# Mutating a minibinder against an Idiomarinaceae response regulator

The target was a response regulator transcription factor from Idiomarinaceae, and the sequence used may represent one domain of it.

Target sequence: MSKFKILIVEDDVVLRELLEFLLQREGYETHCCNNGSEAQDWLRGSTPDLVLLDLQLPIISGAQLIQWLRNREPSRAIPILVLTSLQDDDDIANALDSGANDYMVKPFQPKELQARLRKLLNIQSQKRSFS

Starting binder, 84 residues: SPESNLTPEERRELERKMRKAIRELLKAYKNPEKLSPEEFAEIARKAEELLKAAADDEQLKAYHNIIVELLPSVAPAFEEAQRQ

A model of the two together, with the target as the first chain:
Amino acid sequence: MSKFKILIVEDDVVLRELLEFLLQREGYETHCCNNGSEAQDWLRGSTPDLVLLDLQLPIISGAQLIQWLRNREPSRAIPILVLTSLQDDDDIANALDSGANDYMVKPFQPKELQARLRKLLNIQSQKRSFS
Amino acid sequence: SPESNLTPEERRELERKMRKAIRELLKAYKNPEKLSPEEFAEIARKAEELLKAAADDEQLKAYHNIIVELLPSVAPAFEEAQRQ
Repeated sequence: MSKFKILIVEDDVVLRELLEFLLQREGYETHCCNNGSEAQDWLRGSTPDLVLLDLQLPIISGAQLIQWLRNREPSRAIPILVLTSLQDDDDIANALDSGANDYMVKPFQPKELQARLRKLLNIQSQKRSFS
Repeated sequence: SPESNLTPEERRELERKMRKAIRELLKAYKNPEKLSPEEFAEIARKAEELLKAAADDEQLKAYHNIIVELLPSVAPAFEEAQRQ
């Protein structure tokens, strides 16, 4: 069975590597881009199951990338989880209005990240400790 | 909590050290061949000390929980890479 593939769009190298680690440990396949332009280039040839993006991206903003995704047939329905800072209340509302499905504040709790990803991917709890 | 044992200055310094520890643990995970066992042991020891220092601070909880997730994943991967 194919793994879920998550596109990570984040310009901070440490945060990008942390996200990659956490997601790969949970069994996801990941692809990382460090800006919205790289993400658009990759998305023209590939379709992820979810996009995890920082709202504060260089070159193409997170809000612009969300709008672009929603206006393309191959990506219109892909779940989008945004990462943001507490200082960006208006940006959070704007991202949700633009089509983001959920958001998470940085620095994030690993368990919360994993739960939000499972929710957006419509994954029932598949933890090893099922009883 | 108004009963936090950390001053704002101590919290900022601890946060900086925790971010550094996260970076070093991720580096050890991705490139274990670039670290000696002694270097890794020091990274792990520092991370454990930071966990103790930050244990009850709500503002550092996210960093605390990230290190708690990293340590038990990184140490076995590093030890396995050393056997190869």

The site on the target comprised the helical residues Val14, Glu17, Leu18, Phe21, Leu22, Arg25 and Pro110, and the loop residues Pro107, Phe108 and Gln109. The minibinder faced it with helices 1 and 3.

All structures and outcomes here were computed from models of the interface, not measured. Each mutant was built from and compared with the reference, the best design up to that point.

## 1. L26R/Y29F

In binder helix 1, Leu26 lay against target Glu17, Leu18 and Phe21, and Tyr29 also touched Phe21. The predicted verdict on L26R/Y29F was a severely impaired binder.

The mutant could not be placed reliably. Putting a charge into a hydrophobic contact seemed a likelier cause than losing a hydroxyl, though neither mutation was tried alone.

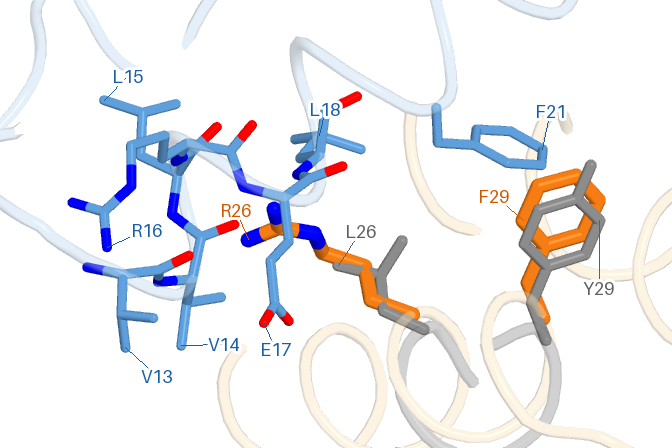
L26R/Y29F laid onto the reference pose, with old side chains in gray, new ones in orange, and target residues including Glu17, Leu18 and Phe21 in blue. Here and below, any dashes link polar atoms that lie close in one sampled model; only those that persist from model to model count as bonds in the text.

## 2. R23D/L26A/K30R/E69P

Binder Arg23 touched target Val14, and Leu26 covered target Leu18 and its neighbors. Binder Lys30 formed salt bridges with target Glu17 and Glu20, as Glu69 did with target Arg25. With all four mutations applied, binding was predicted to go down sharply.

No dependable complex emerged. Plausible causes included the lost leucine bulk and a proline disrupting helix 3.

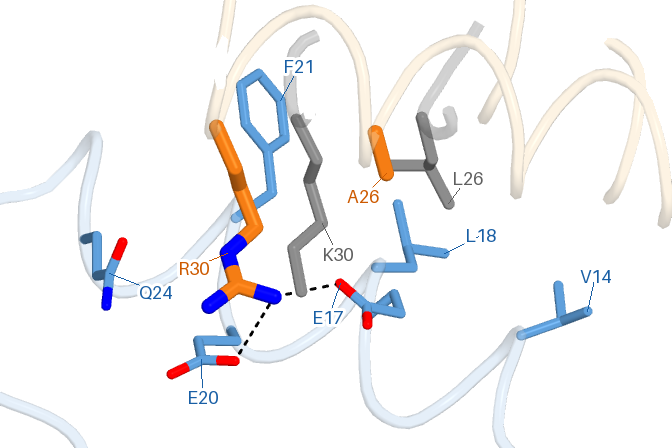
L26A and K30R near target Glu17, Leu18, Glu20 and Phe21.

## 3. A62L

Binder Ala62, in helix 3, rested on target Pro107. A62L gave a worse binder in the prediction.

Leu62 also reached target Phe108, and helix 1 gained contacts with target Asp12 and Val14. However, binder Leu26 lost target Leu18, binder Tyr63 lost Pro107, and binder Glu69 lost a backbone hydrogen bond to target Arg25. The larger side chain may have nudged the binder out of its seat.

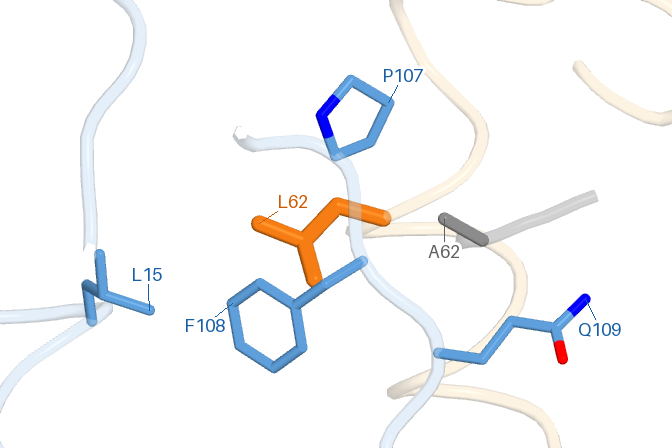
A62L beside target Pro107, Phe108 and Gln109.

## 4. K61S/E69L

In helix 3, binder Lys61 only grazed target Gln109, while Glu69 touched target Pro110 and held Arg25 through a salt bridge and a backbone hydrogen bond. In the model, K61S/E69L likely favored complex formation, and it became the reference.

Ser61 hydrogen-bonded to Gln109. Leu69 kept only Pro110, and binder Leu70 lost target Leu18. The new bond, a nonpolar partner for the proline ring, or both apparently outweighed the losses.

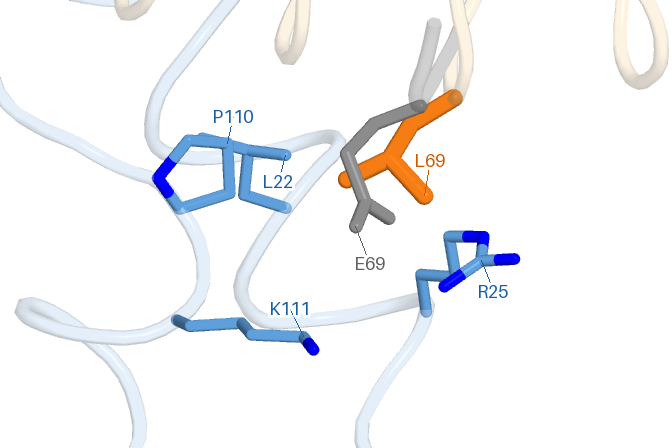
E69L among target Leu22, Arg25 and Pro110.

## 5. N65D

Binder Asn65, in helix 3, hydrogen-bonded to target Gln109. Taken on its own, N65D appeared binding-neutral in the prediction and was not kept.

Asp65 traded that bond for contact with target Pro110, suggesting that the bond was dispensable for a polar side chain of similar size.

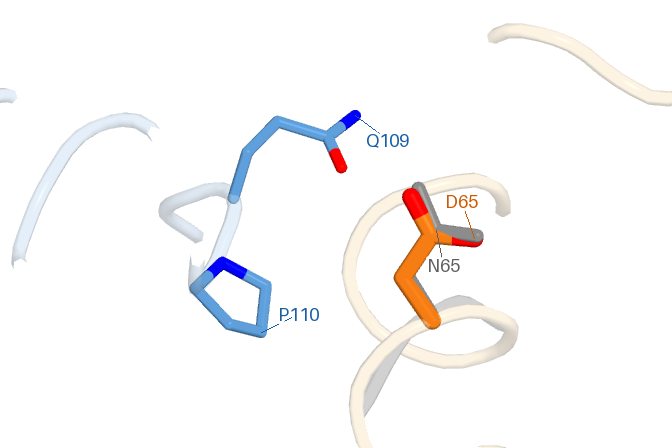
N65D beside target Gln109 and Pro110.

## 6. S61K/A62S/L69E/P72M

Binder Ser61 bonded to target Gln109, Ala62 lay along the target loop, Leu69 touched target Pro110, and Pro72 had no lasting partner. The computed verdict on this variant was an impaired binder.

Ser62 hydrogen-bonded to Gln109 and the backbone of target Pro107, and Glu69 regained its bridge to target Arg25. Lys61 only brushed Gln109, and Met72 stayed free. Undoing K61S/E69L probably cost more than the added polar bonds returned.

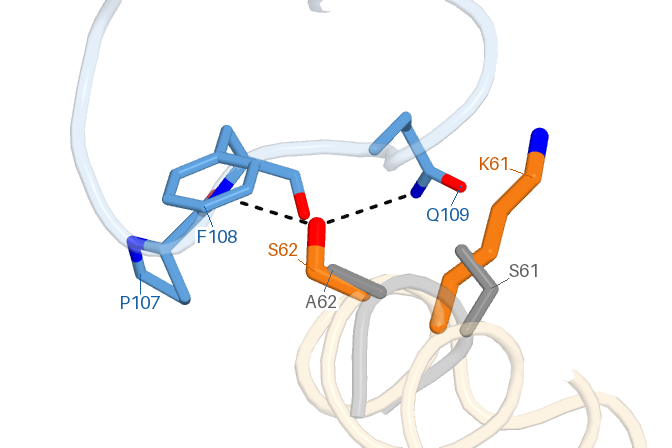
A62S and S61K along target Pro107, Phe108 and Gln109.

## 7. K20E

Binder Lys20, in helix 1, made no consistent contact with the target. With K20E applied, binding was predicted to go up, and the mutant became the reference.

Glu20 had no target partner either, so the contacts did not explain the gain.

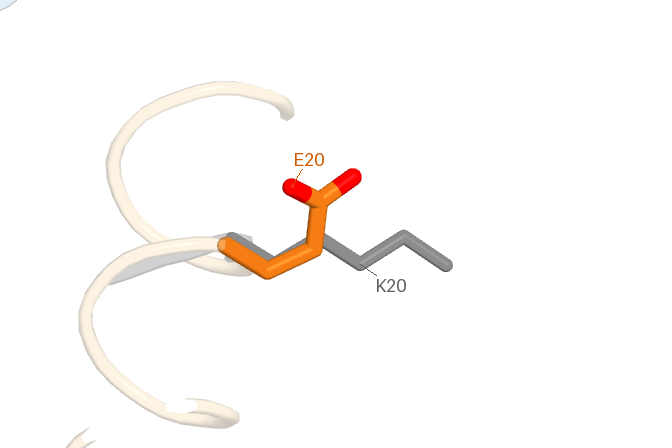
K20E, with no target residue close enough to draw.

## 8. L26F/A62N

Binder Leu26 touched target Glu17 and Leu18, and binder Ala62 sat against target Pro107, Phe108 and Gln109. L26F/A62N gave a far worse binder in the prediction.

Its position on the target was uncertain. Both mutations enlarged contact residues, so either could have crowded the interface.

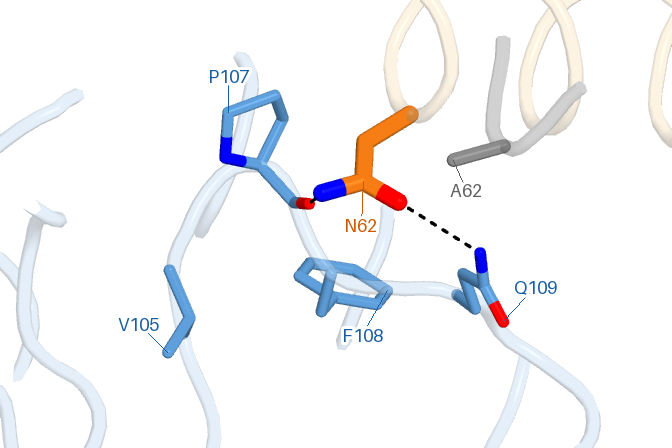
A62N near target Pro107, Phe108 and Gln109.

## 9. R19Q/N31H/A62P/P72E

Of these binder residues, only Ala62 steadily touched the target, along its loop. Arg19 in helix 1, Asn31 in a loop and Pro72 in helix 3 did not. As modelled, the four mutations likely favored complex formation, and all entered the reference.

Pro62 kept alanine's contacts and Glu72 formed a salt bridge with target Arg25, while Gln19 and His31 remained unengaged. Binder Leu26 and Leu69 gained target Phe21 and Arg25, respectively. Pairing Arg25 with an acid while retaining Leu69 was a plausible benefit, but no mutation was isolated.

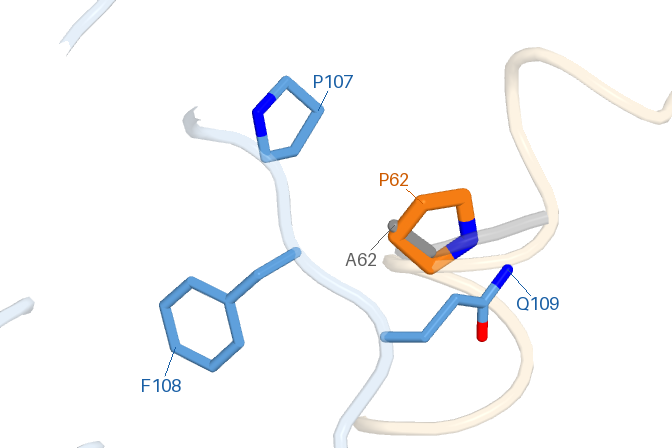
A62P against target Pro107, Phe108 and Gln109.

## 10. R23Y/L70H

Binder Arg23 leaned on target Val14, and Leu70, in helix 3, on target Phe21. Taken as a pair, R23Y/L70H appeared to strongly disfavor predicted binding.

The model gave no trustworthy placement. Polar histidine may have suited Phe21 poorly, or the rigid tyrosine may not have fitted beside Val14.

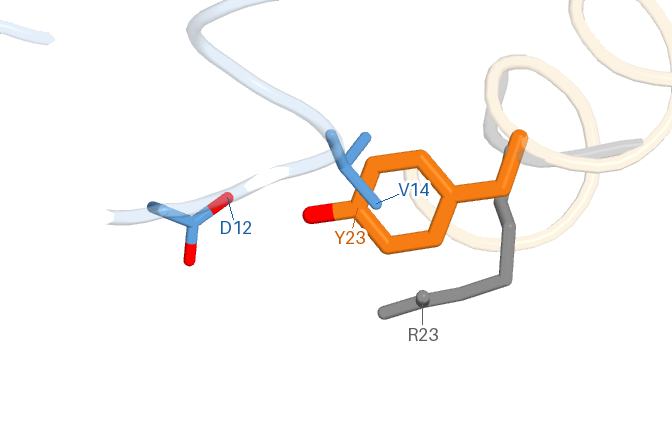
R23Y laid onto the reference pose near target Asp12 and Val14.

## 11. P62L/Y63F

Binder Pro62 spanned target Pro107, Phe108 and Gln109, and its neighbor Tyr63 touched Pro107. The predicted verdict on P62L/Y63F was a greatly impaired binder.

Leu62 lost Phe108, and Phe63 made no steady contact. Binder Ser61 lost its bond to Gln109, and binder Asn65 left target Pro110. As with A62L, leucine seemed too bulky here, although removing the tyrosine hydroxyl may have contributed.

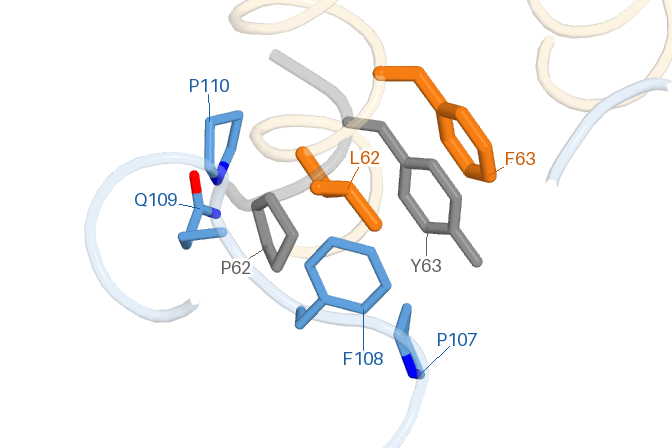
P62L/Y63F beside target Pro107, Phe108, Gln109 and Pro110.

## 12. Y29M/N65M/L69Y/E72Q

Binder Tyr29 touched target Phe21, and Asn65 met target Gln109 and Pro110. Binder Leu69 lay against Pro110 and target Arg25, the salt-bridge partner of binder Glu72. With these mutations applied, binding was expected to drop steeply.

Met29 kept Phe21, Met65 touched Gln109, and Tyr69 reached target Phe21 and Leu22 but left Arg25. Gln72 lost the bridge, and binder Ser61 and Pro62 lost their hold on Gln109. Added hydrophobic contact apparently could not make up for these losses.

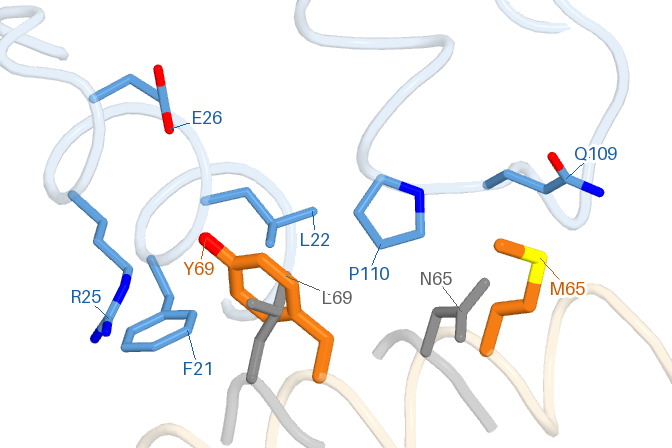
L69Y and N65M among target Phe21, Leu22, Arg25, Gln109 and Pro110.

## 13. Y63G/E72L

Binder Tyr63 rested on target Pro107, and Glu72 paired with target Arg25. Y63G/E72L gave a much worse binder in the model.

The binder docked differently, with Gly63 out of contact and Leu72 against target Gln109 and Pro110. Losing the ring, the charge or both may have released the earlier orientation.

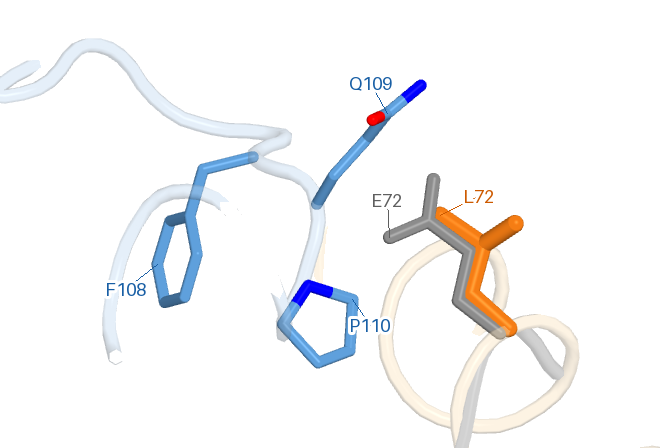
E72L near target Phe108, Gln109 and Pro110, with the reference binder laid onto the new pose.

## 14. N65F

Binder Asn65 hydrogen-bonded to target Gln109 and touched Pro110. By the prediction, N65F likely disfavored complex formation, and by a wide margin.

Phe65 touched both residues but made no hydrogen bond. Since N65D had lost that bond at no evident cost, the ring's bulk or nonpolar character was the likelier problem.

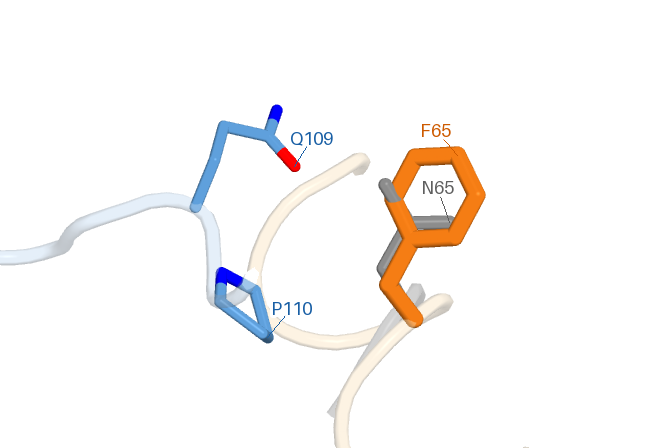
N65F beside target Gln109 and Pro110.

## 15. A55K

Binder Ala55, in helix 2, had no regular contact with the target. Taken on its own, A55K appeared neutral for computed binding and was not carried forward.

Lys55 found no partner either, consistent with a position outside the interface.

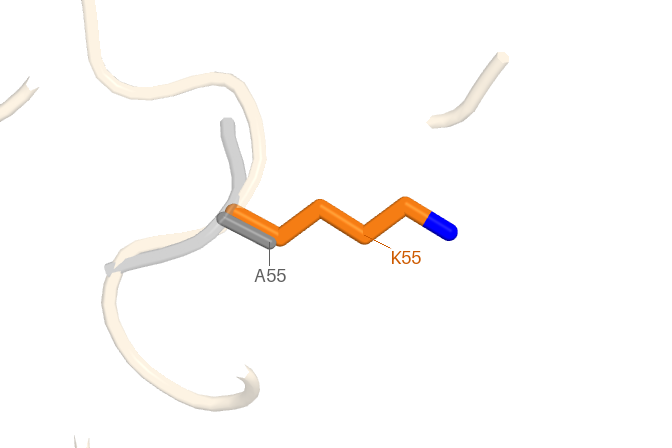
A55K, with no target residue near enough to show.

## 16. L26F/S61D/P62R/L70Q

Binder Leu26 and Leu70 met the target surface around Phe21, while binder Ser61 and Pro62 held the target loop. The modelled verdict on this variant was a badly impaired binder.

No reliable binding mode was found. Crowding at binder positions 26 and 62, or a polar glutamine against Phe21, could have been responsible.

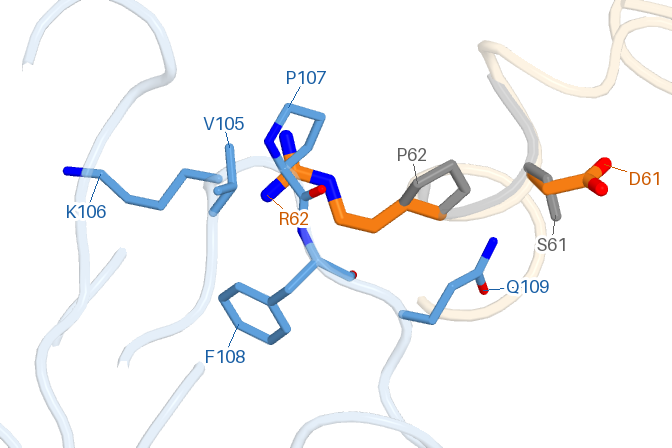
P62R and S61D laid onto the reference pose near target Pro107, Phe108 and Gln109.

## 17. R23P/Y29H

Binder Arg23 and Tyr29 touched target Val14 and Phe21, respectively. With R23P/Y29H applied, binding was predicted to stay roughly flat, and the reference was retained.

Pro23 and His29 kept the same partners, though binder Leu69 lost target Arg25. Neither contact seemed to require its original side chain.

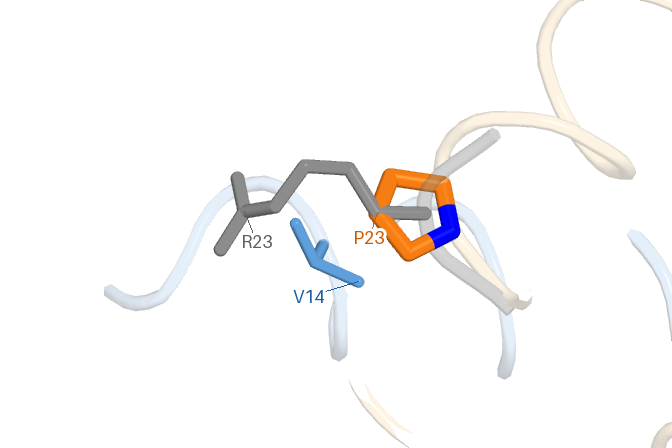
R23P beside target Val14.

## 18. K30T/L69F

Binder Lys30 formed a salt bridge with target Glu17, and Leu69 touched target Arg25 and Pro110. K30T/L69F gave a far worse binder in the prediction.

Thr30 lost the bridge, and Phe69 left Pro110 for target Phe21 and Leu22. Arg25 gained a hydrogen bond from binder Ser73 but lost its bridge to binder Glu72. The broken charge pairs may have driven the decline, with each mutation's share unknown.

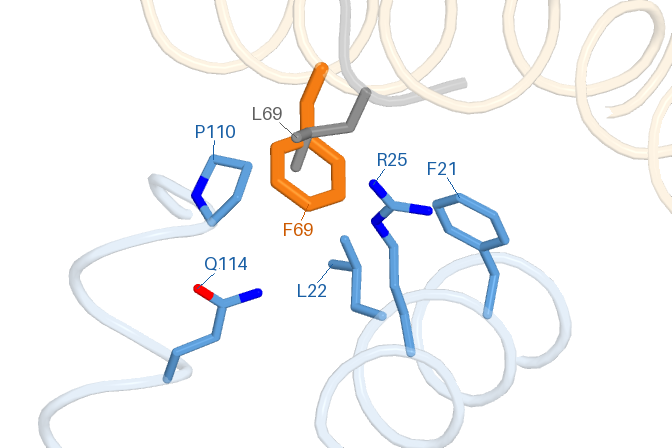
L69F among target Phe21, Leu22, Arg25 and Pro110.

## The final design and what the target favored

The best design was mutant 9, which carried R19Q/K20E/N31H/K61S/A62P/E69L/P72E. It was predicted to bind far better than the starting binder, with a confidently modelled interface.

Final sequence: SPESNLTPEERRELERKMQEAIRELLKAYKHPEKLSPEEFAEIARKAEELLKAAADDEQLSPYHNIIVLLLESVAPAFEEAQRQ

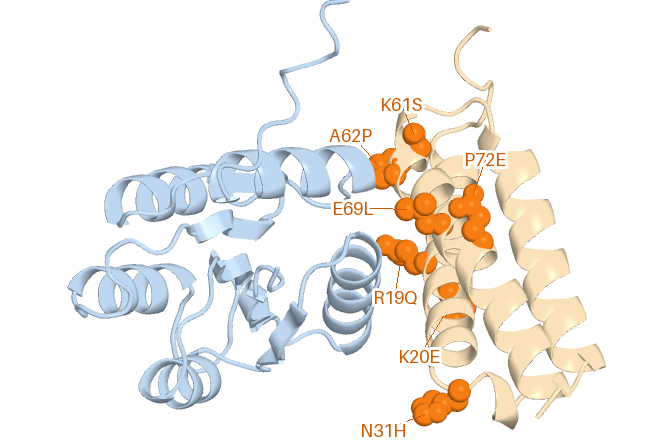
The final complex, with the target in pale blue, the binder in pale orange, and side chains that differ from the start as orange spheres.

The predictions favored a hydrophobic center, with binder Leu26, Ile66 and Leu70 covering target Leu18 and Phe21, helped by binder Tyr29 and Ser73. Every mutant that replaced Leu26 or Leu70 lost reliable placement, though always alongside other mutations. Complementary charges flanked this center: binder Lys30 for target Glu17, and binder Glu72 for target Arg25.

Along target Pro107 to Pro110, the predictions favored mostly compact binder side chains: a hydrogen-bonding serine at 61, proline or alanine at 62, and asparagine or aspartate at 65, together with Tyr63 and an aliphatic Leu69. Binder Glu20 helped for reasons unknown, and positions 23 and 29 tolerated proline and histidine.

The clearest things to avoid were leucine at 62 and phenylalanine at 65, each predicted to weaken binding alone. Combinations that put an aromatic ring at 69, replaced Tyr63 or removed a flanking salt bridge also fared poorly, even when they added contacts elsewhere.